# Design review: a minibinder against TraJ

The target is protein TraJ from Escherichia coli.

Target sequence: MCALDRRERPLNSQSVNKYILNVQNIYRNSPVPVCVRNKNRKILYANGAFIELFSREDKPLSGESYIRLQVEIFLSSLELECQALGHGSAFCRRFNFHGEIYQIRMENVSFYNDESVVLWQINPFPDYPFFALNQSGSNTNTSDKLTIWNDLSPGTLVVFSFYMLGVGHATIARELGITDRASEDRIKPVKRKIKEFFEHV

Starting binder sequence: FTLKMLKLLLEFEEKLIKNSKQKNKKLMKFIREEYADAKAYYDKVAAKKPEDITEEEMREAITKVLTLTNFLFRRLFLN

Computed backbone of the complex, before any changes:
């Protein structure tokens, strides 16, 4: 795909501020949600589309208030994966937000002064044949699409995270707006993997 | 109660890192640095009296620890 090898893209000699101004100039009026975050997970820039996407909290007090934290933790863990890959790395992942599927592209941009940022670009990702048809040369490695849905959904990760904090399933279920049974069922695959891990330690 | 559980998650994270068979040294260095940062922040917050801990501090501690737990779970535990 990329015609350039990884060494034809030097580290960015601009300052973080100049980079952000460039991103702002490109995306200010774009319908594509974009943000730039630093190593401390602080948003340095977000365009209007990004703010609008995550400001769908006209009902913030239900399980919706925890959806922001859940999504934040999940996306932050993907951001860590991007940061671990190093300068010039980018990848795409999918996530569910308010019942809609999105694709997020994250790109790690490093500067000569050892600063780095991650650029987020979020697009709606309809779950239907168009994506499959446009995935040219994709060996249809379905791991990109179906693995995100099957490996560990954001809901499973959130239930697991609260469970590891010692929160009972009744409380988790109430905070998430699901049944106790659903909370318990979401964690079963993770519990089996945890058991296997400790048996080999 | 939340601080107690964050401590347990940090101990879980430490075990995952220590027992990992991951051979990528750059990745493991990155992971150890992220763990150290999360642990240091937790220690700072946990040293305060409960009434002195701000909501923002608690959210930041939760975010640091759970973000790392989720990353380690996918990267080291499930792979």
């Amino acid at each position: 795909m990329c015609a350039l090898d990884r060494r034809e893209r030097p580290l960015n000699s601009q300052s973080v501020n100049k980079y952000i101004l460039n991103v702002q100039n490109i995306y200010r009026n774009s319908p594509v949600p974009v943000c730039v975050r630093n190593k401390n997970r602080k948003i340095l820039y977000a365009n209007g589309a990004f703010i609008e996407l995550f400001s769908r909290e006209d009902k913030p007090l239900s399980g919706e208030s925890y959806i922001r934290l859940q999504v934040e933790i999940f996306l932050s863990s993907l951001e860590l994966e991007c940061q671990a890959l190093g300068h010039g790395s980018a990848f795409c992942r999918r996530f569910n937000f308010h019942g809609e599927i999105y694709q997020i592209r994250m790109e790690n941009v490093s500067f000569y002064n050892d600063e780095s940022v991650v650029l987020w670009q979020i697009n709606p990702f309809p779950d239907y044949p168009f994506f499959a048809l446009n995935q040219s040369g994709s060996n249809t490695n379905t791991s990109d699409k179906l693995t995100i849905w099957n490996d560990l959904s954001p809901g499973t990760l959130v239930v697991f995270s609260f469970y590891m904090l010692g929160v009972g399933h009744a409380t988790i279920a109430r905070e998430l707006g699901i049944t106790d049974r659903a909370s318990e069922d979401r964690i079963k695959p993770v519990k089996r993997k945890i058991k296997e891990f400790f048996e080999h330690v | 109660f939340t601080l107690k559980m964050l401590k347990l998650l940090l101990e879980f994270e430490e075990k995952l890192i220590k027992n990992s068979k991951q051979k990528n040294k750059k990745l493991m260095k990155f992971i150890r640095e992220e763990y150290a940062d999360a642990k240091a922040y937790y220690d700072k917050v946990a040293a305060k009296k409960p009434e002195d801990i701000t909501e923002e501090e608690m959210r930041e501690a939760i975010t640091k620890v759970l973000t790392l737990t989720n990353f380690l779970f996918r990267r080291l535990f499930l792979n």

All structures and binding effects described here are computed, and none is measured.

## Step 1: T67A and N70I

Both mutations sit in binder helix 3. T67 rests against target R41, S76, S77 and L80, while N70 only grazes target I73, S77, L157 and S161.

What the pair does to predicted binding is strengthen it, and the variant becomes the baseline. A67 keeps target S76 and S77, and I70 settles against S77 and L157. A smaller side chain may fit better beside the serines, and isoleucine plausibly suits the leucine better than a polar amide does, but neither mutation is tested alone.

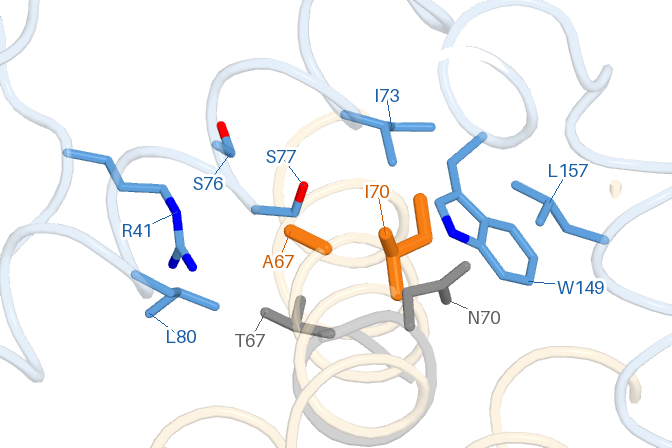
T67A and N70I, with old side chains in gray, new ones in orange, and target residues including R41, S76, S77 and L157 in blue. Only one of the repeated predictions is pictured each time, with dashes for its possible hydrogen bonds; the text counts only contacts that most of the models share.

## Step 2: F12Y, A38V and F77V

Binder F12, in helix 1, touches target M164 and L165. A38 in helix 2 and F77 in helix 3 make no consistent contact.

The modelled hold on the target is neither tighter nor looser, so the baseline stays. In a shifted pose, Y12 adds target F198 and V201, V77 meets F197 and F198, and V38 stays unengaged. The added contacts bring no evident benefit.

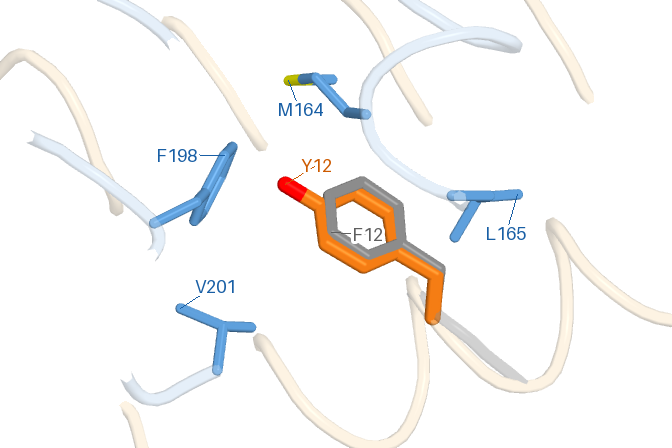
F12Y beside target M164, L165, F198 and V201, with the old binder overlaid on the new pose.

## Step 3: E55A

Binder E55, in helix 3, lies against target L61.

The predicted result is parity with the baseline, and E55 is retained. A55 loses the contact, while the binder moves and brings helix 1 against target F162 and L165. The glutamate appears dispensable, although the new contacts may offset its loss.

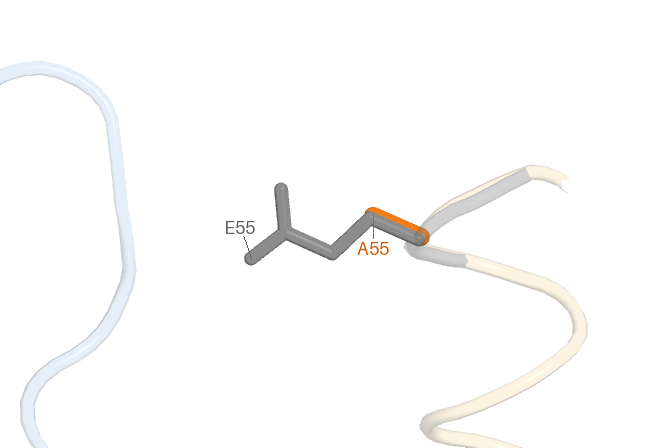
E55A, with the old binder overlaid on the new pose and no target residue near enough to draw.

## Step 4: L27G and R75Y

Binder L27, in helix 2, brushes target A84. R75, in helix 3, forms a salt bridge with target E81.

With both mutations, the modelled complex seems about as tightly bound, and neither is kept. Neither new residue holds a contact, and a change of pose brings binder F1 to target T142 and S143. This salt bridge therefore seems replaceable.

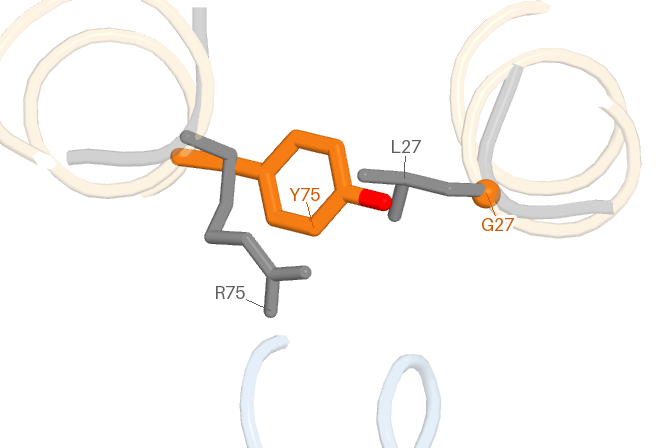
R75Y and L27G, with the old binder overlaid on the new pose and no target residue within drawing range.

## Step 5: L68G and I70R

In binder helix 3, L68 touches target L80, and I70 touches target S77 and L157.

This variant's predicted binding is weaker than that of the baseline, so it is set aside. The pose shifts, and G68 scarcely reaches target L80. R70 lies against target F74 and S77 and hydrogen-bonds to N150 and the W149 backbone. Glycine may destabilize the helix, and those bonds may not repay the cost of placing a charge among hydrophobic residues.

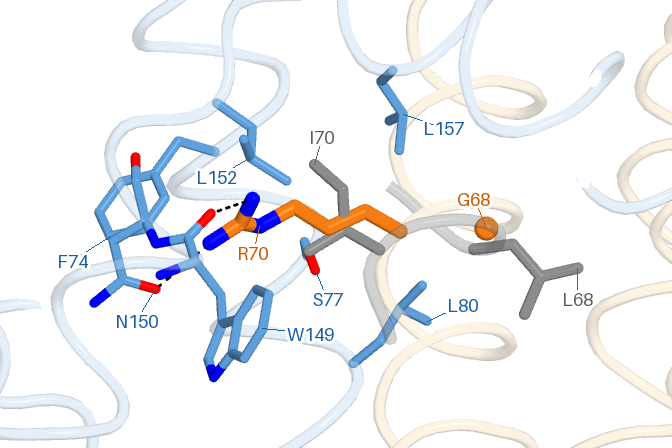
I70R and L68G among target residues including F74, S77, L80, W149 and N150.

## Step 6: F12W and F30V

Binder F12 contacts target M164 and L165. F30, in helix 2, covers target L80, Q83 and A84.

Computationally, this binder compares very unfavorably with the baseline, and it is dropped. W12 retains only target L165, and V30 barely reaches its former partners. As the pose moves, binder F71 loses target A84, and binder R74 loses its salt bridge to E81. Valine is probably too short to replace the ring, though the tryptophan may also contribute.

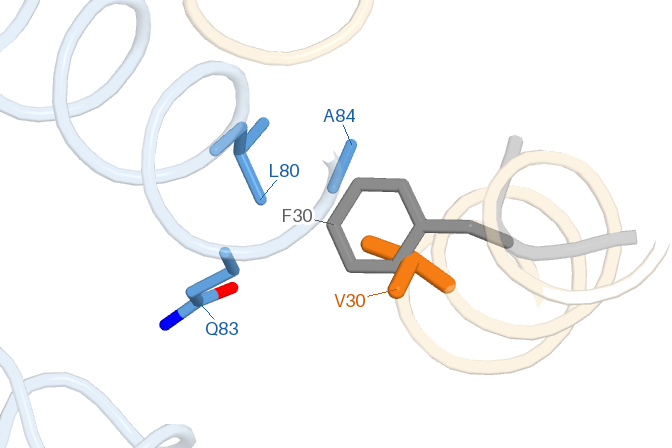
F30V opposite target L80, Q83 and A84.

## Step 7: F30V and K64Q

Binder F30, over target L80, Q83 and A84, now changes alongside helix 3 residue K64, which sits near the similarly charged target R41.

What these mutations do to predicted binding is weaken it greatly, and the baseline stands. In the altered pose, Q64 hydrogen-bonds to target R41, but V30 loses target L80 and binder F71 again loses A84. Two large losses now share F30V, which implicates it without isolating it.

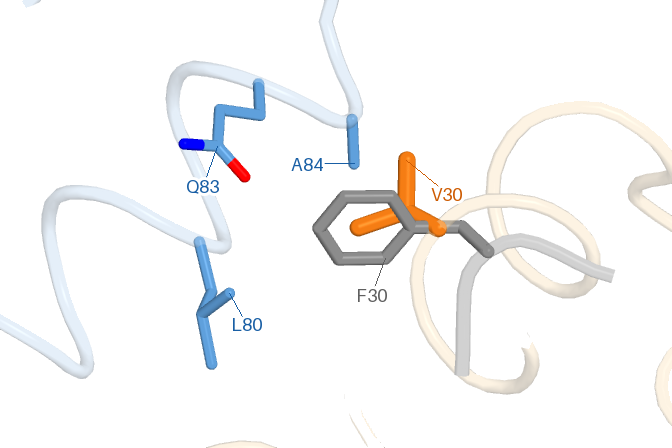
F30V in the K64Q variant, with target L80, Q83 and A84.

## Step 8: M5L

Binder M5, in helix 1, has no stable partner on the target.

The effect is a slightly tighter predicted hold, and M5L joins the baseline. The pose shifts, but L5 has no stable partner either, so its contacts do not explain the gain.

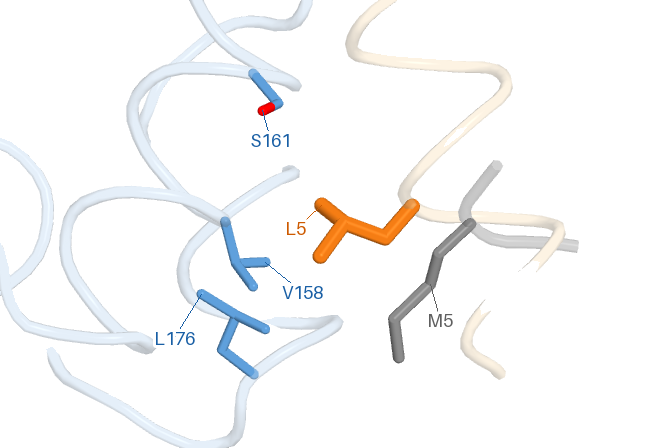
M5L with target V158, S161 and L176.

## Step 9: K64Y and F71K

In binder helix 3, K64 neighbors target R41, and F71 lies across target L80, E81 and A84.

The computed result is a large loss relative to the baseline, and both mutations are discarded. No reliable pose emerges, so new contacts cannot be assigned. Replacing a well-packed ring with a charge is a plausible cause, but K64Y cannot be excluded.

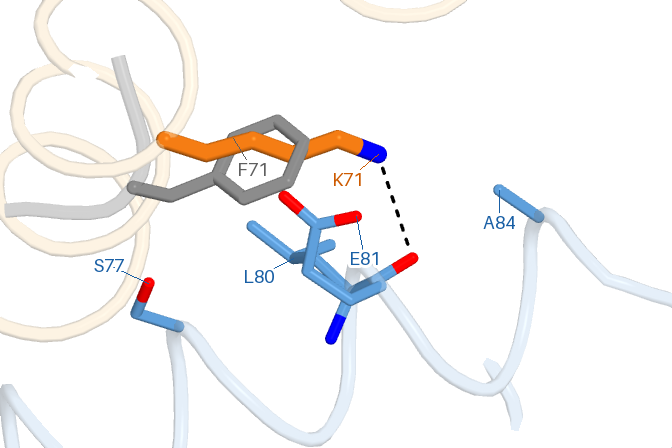
F71K with target S77, L80, E81 and A84.

## Step 10: F12Y, F73Y and F77V

In the current baseline, binder F12 in helix 1 and F73 and F77 in helix 3 all lack persistent target contacts.

With these mutations, the modelled complex seems more tightly bound, and all three carry forward. The binder repositions, and Y12 nestles against target F162, L165, V167 and T171 while hydrogen-bonding to E175. Y73 meets target M164 and F198, and V77 grazes M164. Binder F1, L5 and L8 also gain contacts, so better seating of helix 1 may be responsible. F12Y and F77V brought no gain in step 2, which suggests that any benefit from them depends on the surrounding sequence.

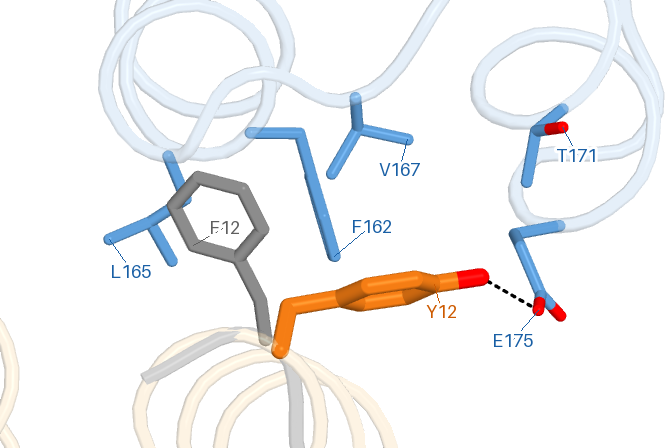
F12Y with target F162, L165, V167, T171 and E175, the old binder overlaid on the new pose.

## Step 11: L5E, L9I and T69V

In binder helix 1, L5 touches target V158 and F162, and L9 touches S161 and F162. T69, in helix 3, meets target S161, M164 and L165.

This variant's predicted binding is on par with the baseline, which is unchanged. I9 and V69 keep the same partners, while E5 keeps only target V158. Binder R59 gains a salt bridge to target E64. Largely preserved packing probably accounts for the tie.

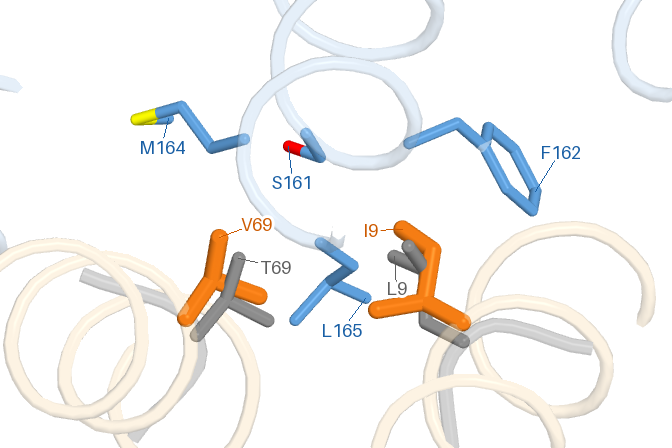
T69V and L9I with target S161, F162, M164 and L165.

## Step 12: T63V

Binder T63, in helix 3, contacts target R41 and I73.

Computationally, the variant binds comparably to the baseline, and T63 stays. V63 touches target E72 instead. The two side chains are similar in size, and the hydroxyl appears to matter little.

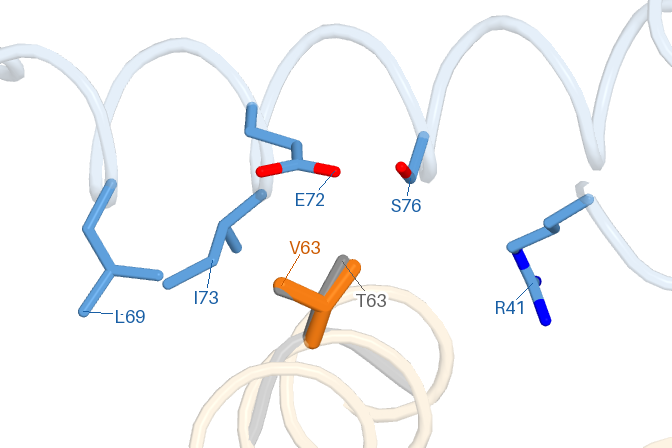
T63V with target R41, L69, E72, I73 and S76.

## Step 13: A67S and Y73F

In binder helix 3, A67 sits against target S76 and S77, and Y73 against target M164 and F198.

What the pair does to predicted binding is strengthen it slightly, making this the baseline. S67 keeps both serine contacts and hydrogen-bonds to target R41, while the restored F73 adds target L146. Binder R74 gains a salt bridge to target D144, though Y12 loses its hydrogen bond to E175. Serine may offer a hydroxyl without threonine's bulk, and phenylalanine may better suit its nonpolar neighbors, but their contributions cannot be separated.

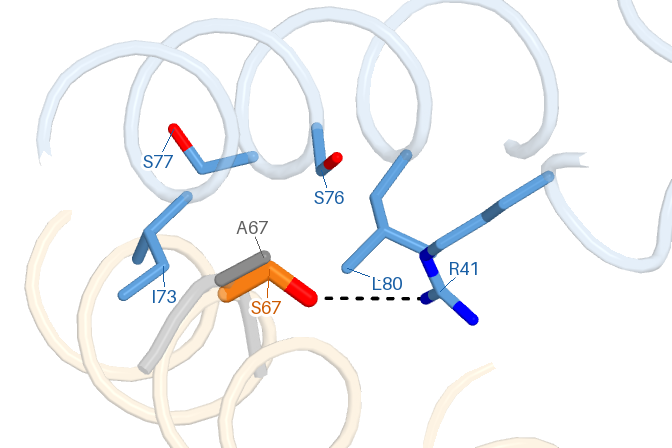
A67S with target R41, I73, S76, S77 and L80.

## Step 14: L9I and K64D

Binder L9 rests on target S161 and F162, and K64 remains near the positive charge of target R41.

The predicted hold is looser, and neither mutation is adopted. D64 forms a salt bridge with target R41, but binder E60 loses its own, and I9 keeps only target F162. L9I was tolerated alongside other mutations in step 11, so suspicion leans toward K64D, which may merely displace an existing pairing.

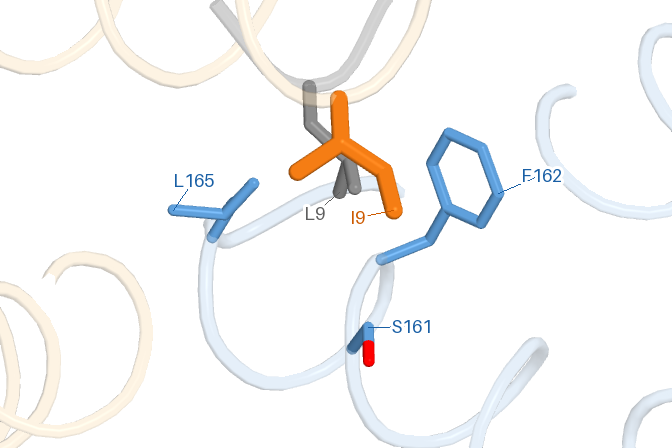
L9I with target S161, F162 and L165.

## The best design and what TraJ favors

The step 13 design is the best overall and is predicted to bind far better than the start. Its net mutations are M5L, F12Y, T67S, N70I and F77V.

Final binder sequence: FTLKLLKLLLEYEEKLIKNSKQKNKKLMKFIREEYADAKAYYDKVAAKKPEDITEEEMREAITKVLSLTIFLFRRLVLN

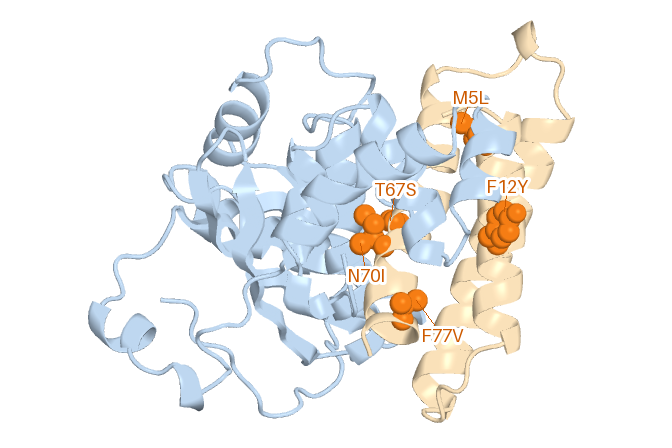
The final complex, with the target pale blue, the binder pale orange and side chains that differ from the start as orange spheres.

The predictions favor an interface built on binder helix 3, supported by the other two helices. They favor phenylalanine at binder positions 30 and 71, covering target L80 and A84, a small residue at 67 beside target S76 and S77, and a hydrophobic one such as isoleucine at 70. Binder F73 occupies the nonpolar patch of target L146, M164 and F198, while binder L5, L9 and Y12 gather around target F162. Binder R59, E60 and R74 supply complementary charges.

The variants to avoid, by these predictions, shrink binder position 30, put a positive charge at 70 or 71, or place glycine at 68, although each warning comes from paired mutations. Binder positions 55, 63 and 75 appear tolerant, and no variant that removes the like charge at 64 improves on its baseline. Overall, the predictions favor preserving hydrophobic packing over trading it for extra hydrogen bonds or salt bridges.